# Editing a nanobody against acetolactate synthase

The target is acetolactate synthase from Verrucomicrobiota, possibly a single domain of it.

Target sequence: MPAKTTLARQPDTVTQFSVFTPNRLGRLHDLVNLLATHGVHVLALTVLDTTDSAVIRFVVDDPERARGLLVHHGFPFTESPLLAVEVDSAAELNRLMAALLEAELNINYLYSFIPHPQGKSILGLSMEDNEMAEQVLQRHQFRVLRQADVSR

Starting nanobody, numbered sequentially rather than by an antibody scheme: EVQLVESGGGLVQAGGFLRLSCELRGSTLNDYISAWFRQAPGKEREFVAGMLANEKYAEFVKGRFTISRDNAKSTVYLQMSSLKPEDTAIYFCARTFIARSIEDESQYKYWGRGTQVTVSS

The predicted pose of the binder on its target:
């Protein structure tokens, strides 16, 4: 693992990539295919399609290799932490939303991980304050996952 | 608390240059869609430039302004050249995570307080 420094660095937090690409047919396929052909597995993905371009947000099992591929192939991208939480039922989802609402924590966006046959469902959340949201959800007995947890 | 802080405005002669900066404070998130808008006195706020995968510019700034970003500093820039008196306005930076059109001000979640640009004859 890389060396840890300040509060602004949170090693082991799930890494989300945001790839910014022209809004052209086949660009999503090109990205997914690039990752797949190099042994990098997409665990979660969502696409925002605008009139001019697309934002492809995704989580992979090997963020270090994904980063290398994106740099090598010239994709404009950013990396940001994503809050990954196990949620296995509608009742748990309701409880999660209530906990965030009670704490007055705003959600920027969220999306589901691709289901694993033997694993629990995972929800990826982008929060205005990821650290506070993590603390709130842990206090409410939700399991918050690290990169190593999702990469298994 | 998430804040956008503009800087770099001021008074400049026609034909001059300015570089506006928009720094994100209170967040390490960097997957924003970014844009600049401006509002002249008595006018509606209007789109100037936006950035996602490609830069997009309002027709009235064609070839004169350049938008760019520095993710390490959480900052978006507007390089303004060949300035004209009609460019006089308060310039606002804006960011959002989701937008159908980067030109539509109603889709931006975060706004700065604005920086005044005044271009004299």
């Amino acid at each position: 693992m890389p060396a840890k420094t300040t509060l602004a660095r949170q090693p082991d937090t799930v890494t989300q990539f945001s790839v910014f690409t022209p809004n052209r047919l086949g660009r999503l396929h090109d990205l997914v295919n690039l990752l797949a052909t190099h042994g990098v597995h997409v665990l979660a993905l969502t696409v925002l399609d605008t009139t001019d371009s697309a934002v492809i947000r995704f989580v992979v099992d090997d963020p270090e290799r994904a980063r290398g591929l994106l740099v090598h192939h010239g994709f404009p991208f950013t990396e940001s932490p994503l809050l990954a939480v196990e949620v296995d039922s509608a009742a748990e989802l309701n409880r999660l939303m209530a906990a965030l609402l009670e704490a007055e924590l705003n959600i920027n966006y969220l999306y589901s991980f691709i289901p694993h046959p033997q694993g629990k469902s995972i929800l990826g959340l982008s929060m205005e304050d990821n650290e506070m949201a993590e603390q709130v959800l842990q206090r409410h007995q939700f399991r918050v996952l690290r990169q190593a947890d999702v990469s298994r | 608390e998430v804040q956008l802080v503009e800087s770099g405005g001021g008074l400049v002669q026609a034909g001059g240059f300015l570089r506006l900066s928009c720094e994100l404070r209170g967040s390490t998130l960097n997957d924003y869609i970014s844009a600049w808008f401006r509002q002249a006195p008595g006018k509606e706020r209007e789109f100037v430039a936006g950035m996602l995968a490609n830069e997009k510019y309002a027709e009235f700034v064609k070839g004169r302004f350049t938008i760019s970003r520095d993710n390490a500093k959480s900052t978006v820039y507007l390089q303004m050249s060949s300035l004209k008196p009609e460019d006089t306005a308060i310039y606002f930076c804006a960011r959002t995570f989701i937008a159908r059109s980067i030109e539509d001000e109603s889709q931006y979640k975060y706004w700065g307080r604005g920086t005044q640009v005044t271009v004299s004859s």

Every structure and binding outcome here is a computed prediction, and nothing has been measured.

## Trial 1

Swapped into the starting design, our initial template, L to F at position 29 and D to T at position 31 are predicted to impair binding severely. In CDR1, L29 only grazes the target around S80, whereas D31 forms a salt bridge with target R57 and hydrogen-bonds to Y109. The variant has no reliable pose. Losing that charge is the obvious suspect, but the pair cannot separate the effects.

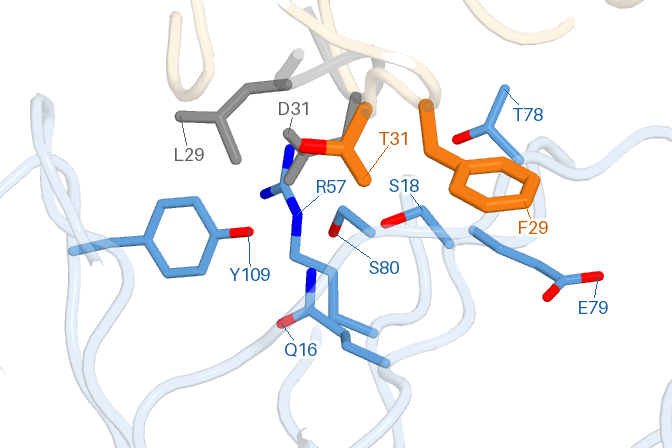
Edits at positions 29 and 31 near target R57, S80 and Y109, with old side chains gray, new ones orange and target residues blue. Throughout, dashed lines are the polar contacts of just the one model drawn; the text counts only contacts that most of the models share.

## Trial 2

The edit Y to W at position 32 is classed as strongly affinity-reducing in the prediction. Y32, in CDR1, merely brushes target F20, yet the tryptophan variant cannot be placed confidently. So light a contact does not explain the loss; perhaps the larger ring disturbs the loop.

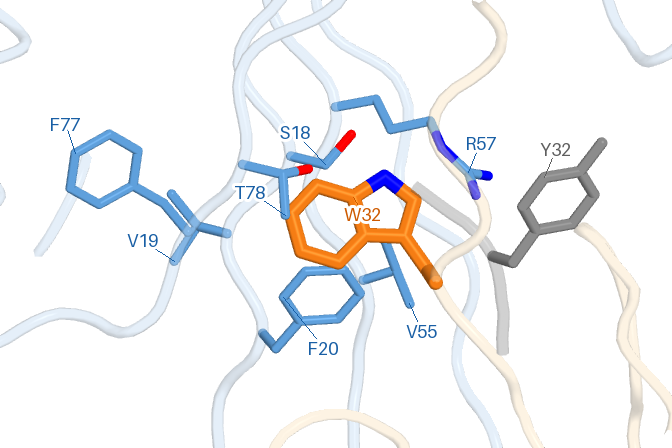
Y to W at position 32, overlaid on the earlier pose near target F20, V55 and R57.

## Trial 3

If tested together, D to F at position 31 and I to T at position 102 are expected to fall far behind the template. No dependable pose emerges. I102, in CDR3, hardly reaches target D52, so suspicion falls mainly on the phenylalanine, which cannot pair with target R57 as aspartate does.

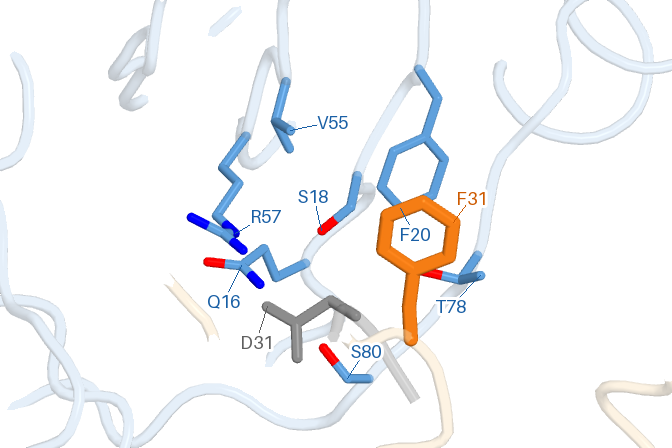
D to F at position 31, overlaid on the earlier pose near target S18, R57 and T78.

## Trial 4

What A to P at position 53 does, in the model, is reduce binding. A53 of CDR2 rests against target F20 and T21, and with proline the pose becomes uncertain. Proline restricts the backbone and removes its amide hydrogen, either of which could spoil a close fit.

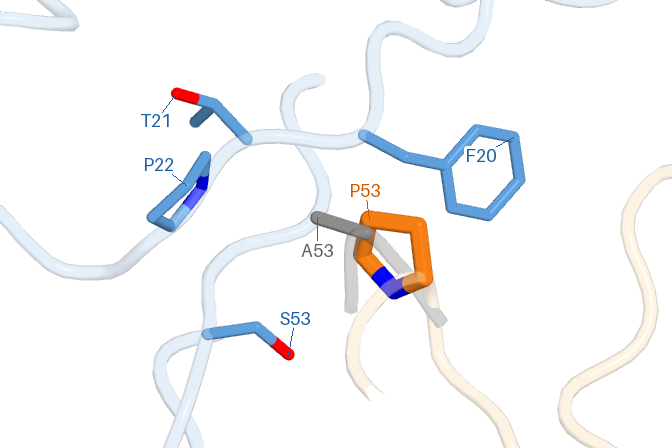
A to P at position 53, beside target F20, T21 and P22.

## Trial 5

Introducing I to N at position 98 boosts predicted binding, and this variant becomes the template. Both residues pack against target L48 from CDR3, so the contacts leave the gain unexplained. A polar side chain may suit a spot that also borders target R57 and N108.

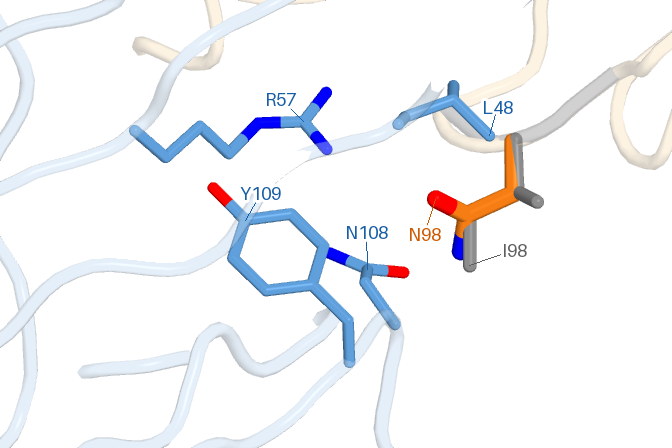
I to N at position 98, among target L48, R57, N108 and Y109.

## Trial 6

On its own, D to T at position 31 is computed to be strongly affinity-reducing. In the template, D31 hydrogen-bonds to target Q16 and Y109 and holds R57 through both its backbone and a salt bridge. Threonine leaves no convincing pose. With the edit isolated, we can infer that a neutral hydroxyl is a poor substitute for this carboxylate.

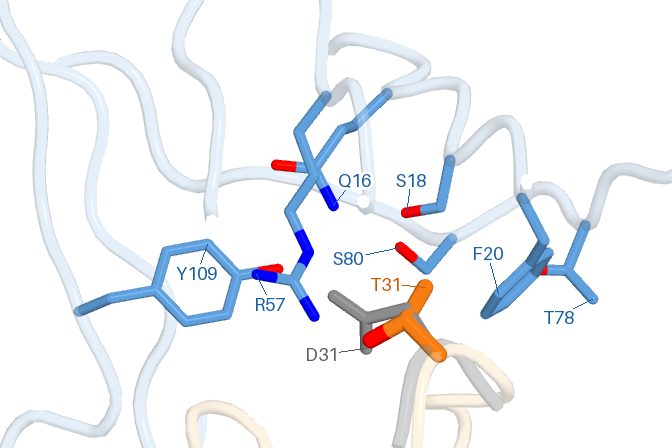
D to T at position 31, facing target Q16, R57 and Y109.

## Trial 7

With L to Y at position 52, the model puts the design behind the template. L52, in CDR2, packs against target F20, T50, S53 and V55. Tyrosine keeps the others but loses F20, suggesting that a rigid, polar-tipped ring fits this patch less well than leucine.

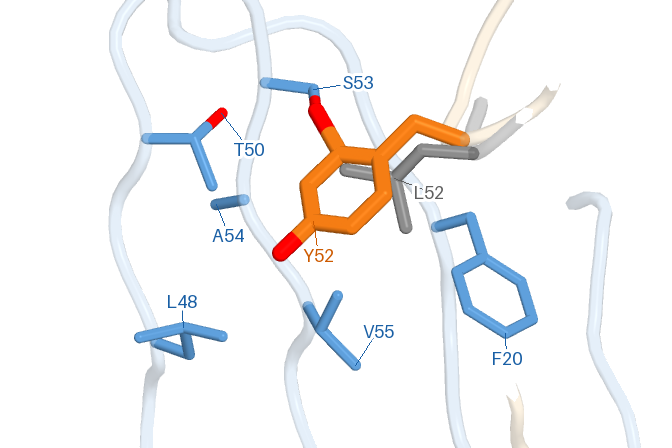
L to Y at position 52, near target F20, T50, S53 and V55.

## Trial 8

Changing K to T at position 109 essentially leaves predicted binding as it was. This CDR3 lysine now only skims target N106, I107 and N108, and threonine makes no lasting contact, so there seems to be little to lose. The template keeps lysine.

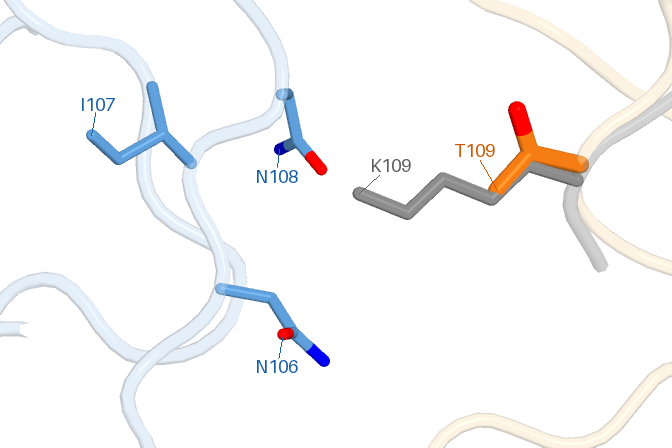
K to T at position 109, near target N106, I107 and N108.

## Trial 9

Placed in the template, A to G at position 99 and Y to R at position 110 improve modelled binding, and both carry forward. Y110 hydrogen-bonds to target N108 and leans on E128; arginine trades these contacts for a salt bridge with E128. Position 99 stays just within reach of target L48 and T50, while binder I33 now packs on L48. The charge pairing is a plausible cause, though glycine may contribute.

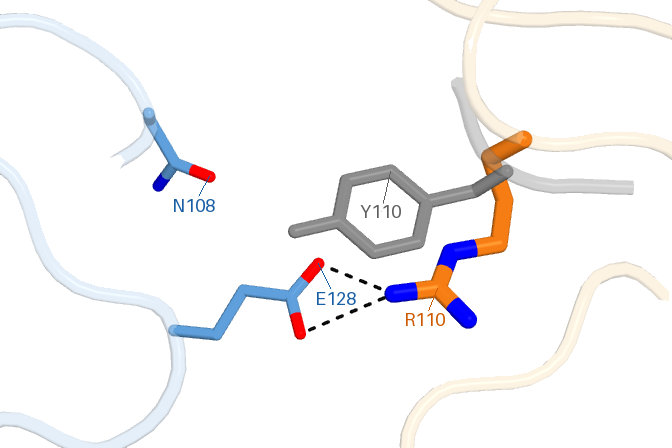
Y to R at position 110, beside target N108 and E128.

## Trial 10

The edit N to T at position 54 is classed as affinity-enhancing by prediction and joins the template. In CDR2, N54 hydrogen-bonds to the backbone of target D52, whereas threonine packs against P22 and S53, its methyl group probably suiting the proline ring. Elsewhere, binder L52 loses target S53, and framework residue V2 gains contact with target E128.

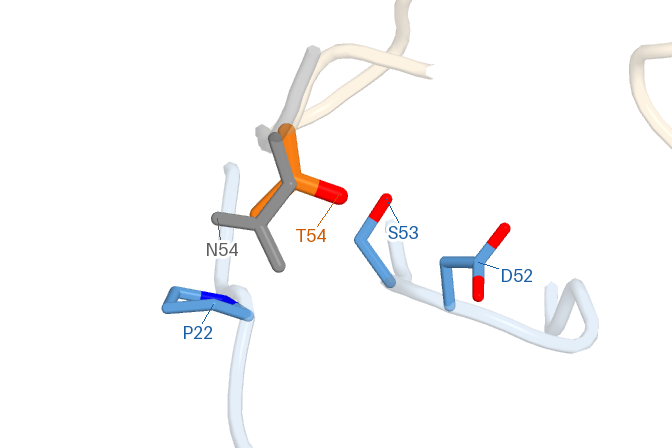
N to T at position 54, near target P22, D52 and S53.

## Trial 11

Tested as a pair, L to F at position 52 and R to S at position 110 are expected to trail the template. Phenylalanine keeps leucine's contacts with target F20, A54 and V55 and adds T50 and S53, but serine gives up the salt bridge to E128. Binder S27, L29 and R95 engage E128 instead, while binder D31 loses target S18 and I33 loses L48. The interface seems to shift, and either edit could be responsible.

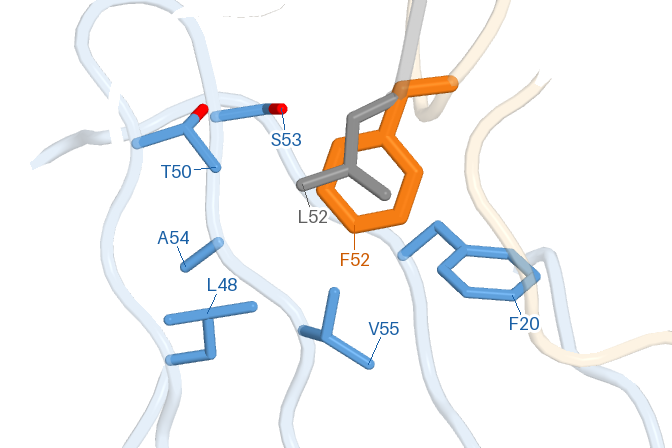
L to F at position 52, among target F20, T50, S53, A54 and V55.

## Trial 12

Together, N to T at position 30 and D to Y at position 31 sharply reduce predicted binding. N30 lies against target T78, and D31 engages Q16, S18, R57 and Y109. The variant yields no trustworthy pose, consistent with the earlier replacements of D31, although position 30 may share the blame.

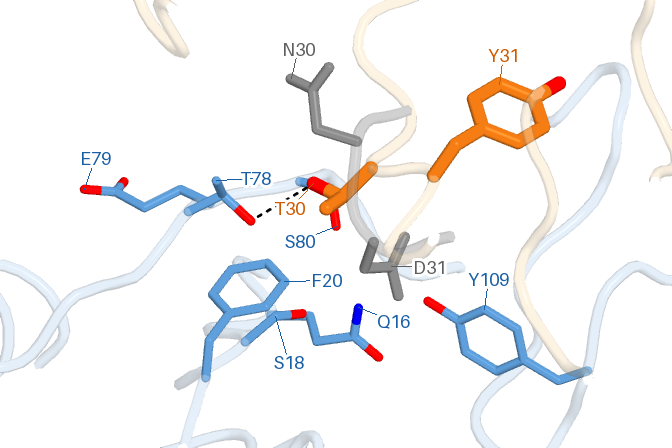
N to T at position 30 and D to Y at position 31, near target S18, T78 and Y109.

## Trial 13

Swapping G to S at position 99 impairs modelled binding. Either residue only grazes target L48, D49 and T50, so the effect looks indirect. Binder N30, L52 and N98 gain contacts, but D31 loses target S18 and I33 loses L48. Glycine may permit a CDR3 conformation that seats CDR1 better.

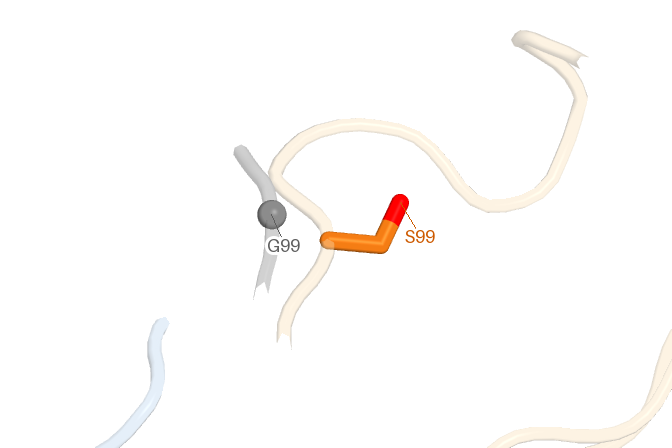
G to S at position 99, with no target residue close enough to draw.

## Trial 14

For K to N at position 56, the computed verdict is affinity-reducing. K56, in CDR2, packs on target D52 and forms a salt bridge with it. Asparagine offers only a hydrogen bond, and binder T54 also bonds to D52 while losing target S53. Neutral partners apparently do not make up for the positive charge.

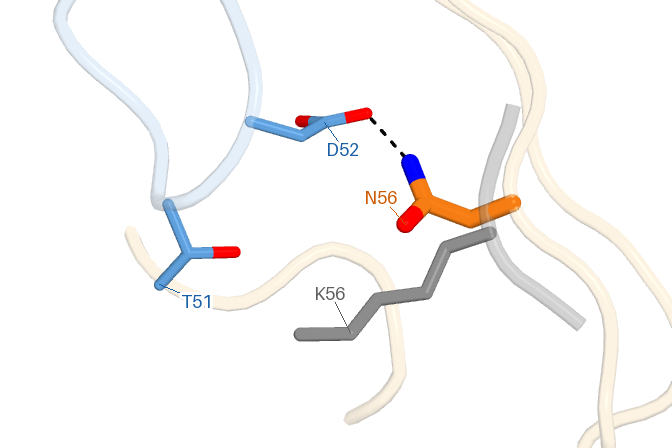
K to N at position 56, beside target T51 and D52.

## Trial 15

If R to H at position 100 is tested, it is expected to come out about level with the template. Both residues make a backbone-to-backbone hydrogen bond from CDR3 to target T51, which probably explains the tolerance. Histidine adds a bond to the backbone of target D49 without evident benefit, and arginine stays.

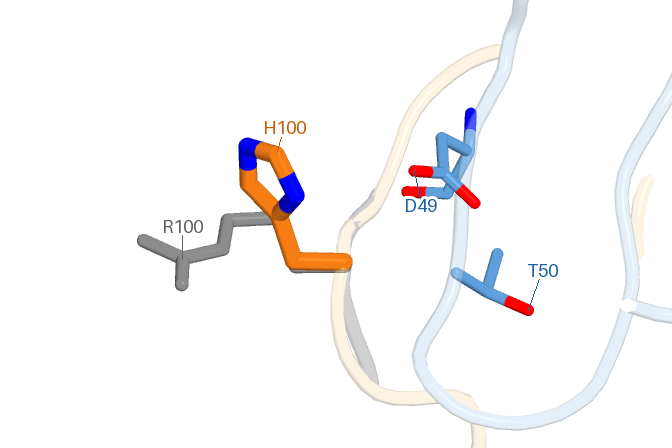
R to H at position 100, near target D49 and T50.

## Trial 16

What L to N at position 29 and F to Y at position 97 do together is boost predicted binding, and the template takes both. Where leucine barely met the target, N29 packs on S80 and hydrogen-bonds to Y109 and S126. Y97 preserves phenylalanine's backbone bond to target R57 and its packing on N108 and Y109. Binder T28 gains target P81 and R95 pairs with E128, while N30 leaves T78. The new polar contacts point to position 29, but neither edit is isolated.

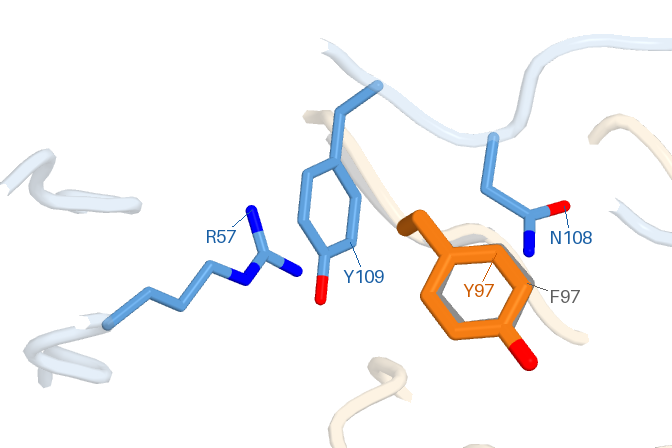
F to Y at position 97, against target R57, N108 and Y109.

## Trial 17

Brought into the template, Y to R at position 97 and G to S at position 99 badly impair predicted binding. The pose is no longer credible. Serine was already unfavorable alone, and arginine probably compounds this by replacing the ring on target N108 and Y109 with a positive charge near R57.

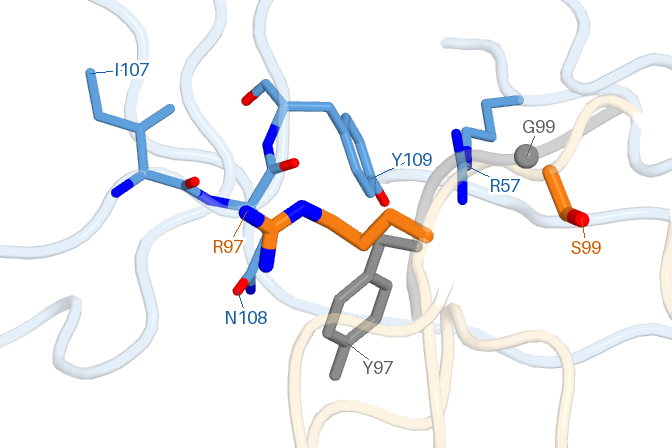
Y to R at position 97 and G to S at position 99, overlaid on the earlier pose near target R57, N108 and Y109.

## Trial 18

Retested here, D to T at position 31 is predicted to be strongly affinity-reducing. Without the aspartate engaging target Q16, S18, R57 and Y109, there is again no reliable pose. The contacts gained elsewhere apparently cannot compensate.

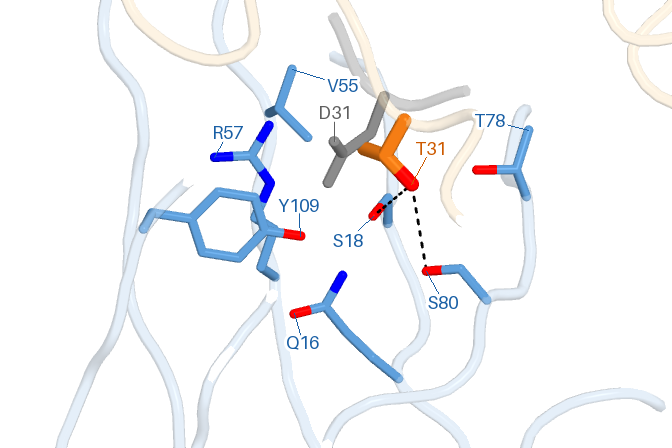
D to T at position 31, surrounded by target Q16, S18, R57 and Y109.

## The resulting design

The best design is the template from trial 16, carrying N29, T54, Y97, N98, G99 and R110. It is predicted to bind far better than the start, with a confidently modelled interface.

Final sequence: EVQLVESGGGLVQAGGFLRLSCELRGSTNNDYISAWFRQAPGKEREFVAGMLATEKYAEFVKGRFTISRDNAKSTVYLQMSSLKPEDTAIYFCARTYNGRSIEDESQYKRWGRGTQVTVSS

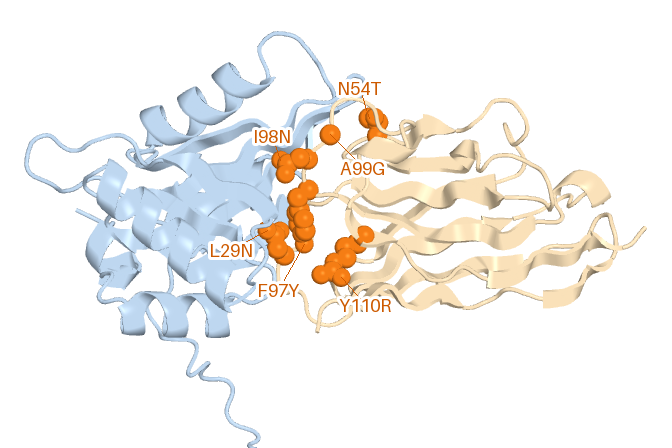
The whole complex, with the target pale blue, the binder pale orange and the changed side chains as orange spheres.

## What this target wants

Above all, the predictions favor aspartate at binder position 31, paired with target R57 and hydrogen-bonded to Q16, S18 and Y109. They also favor positive charge opposite the target's acids: K56 against D52 and, less cleanly isolated, R110 alongside R95 against E128.

In CDR2, the preference is for compact packing: L52 on target F20 and V55, A53 on F20 and T21, and T54 on P22. CDR3 does best with an aromatic ring at 97 against target N108 and Y109, glycine at 99, and asparagine at 98, which in the final model bonds to the backbone of target N108. Polar N29 appears to suit target Y109 and S126. Binder positions 100 and 109 each tolerate the substitution tried.

The predictions argue against replacing D31, and against tryptophan at 32, tyrosine at 52, proline at 53, asparagine at 56, serine at 99 and probably arginine at 97.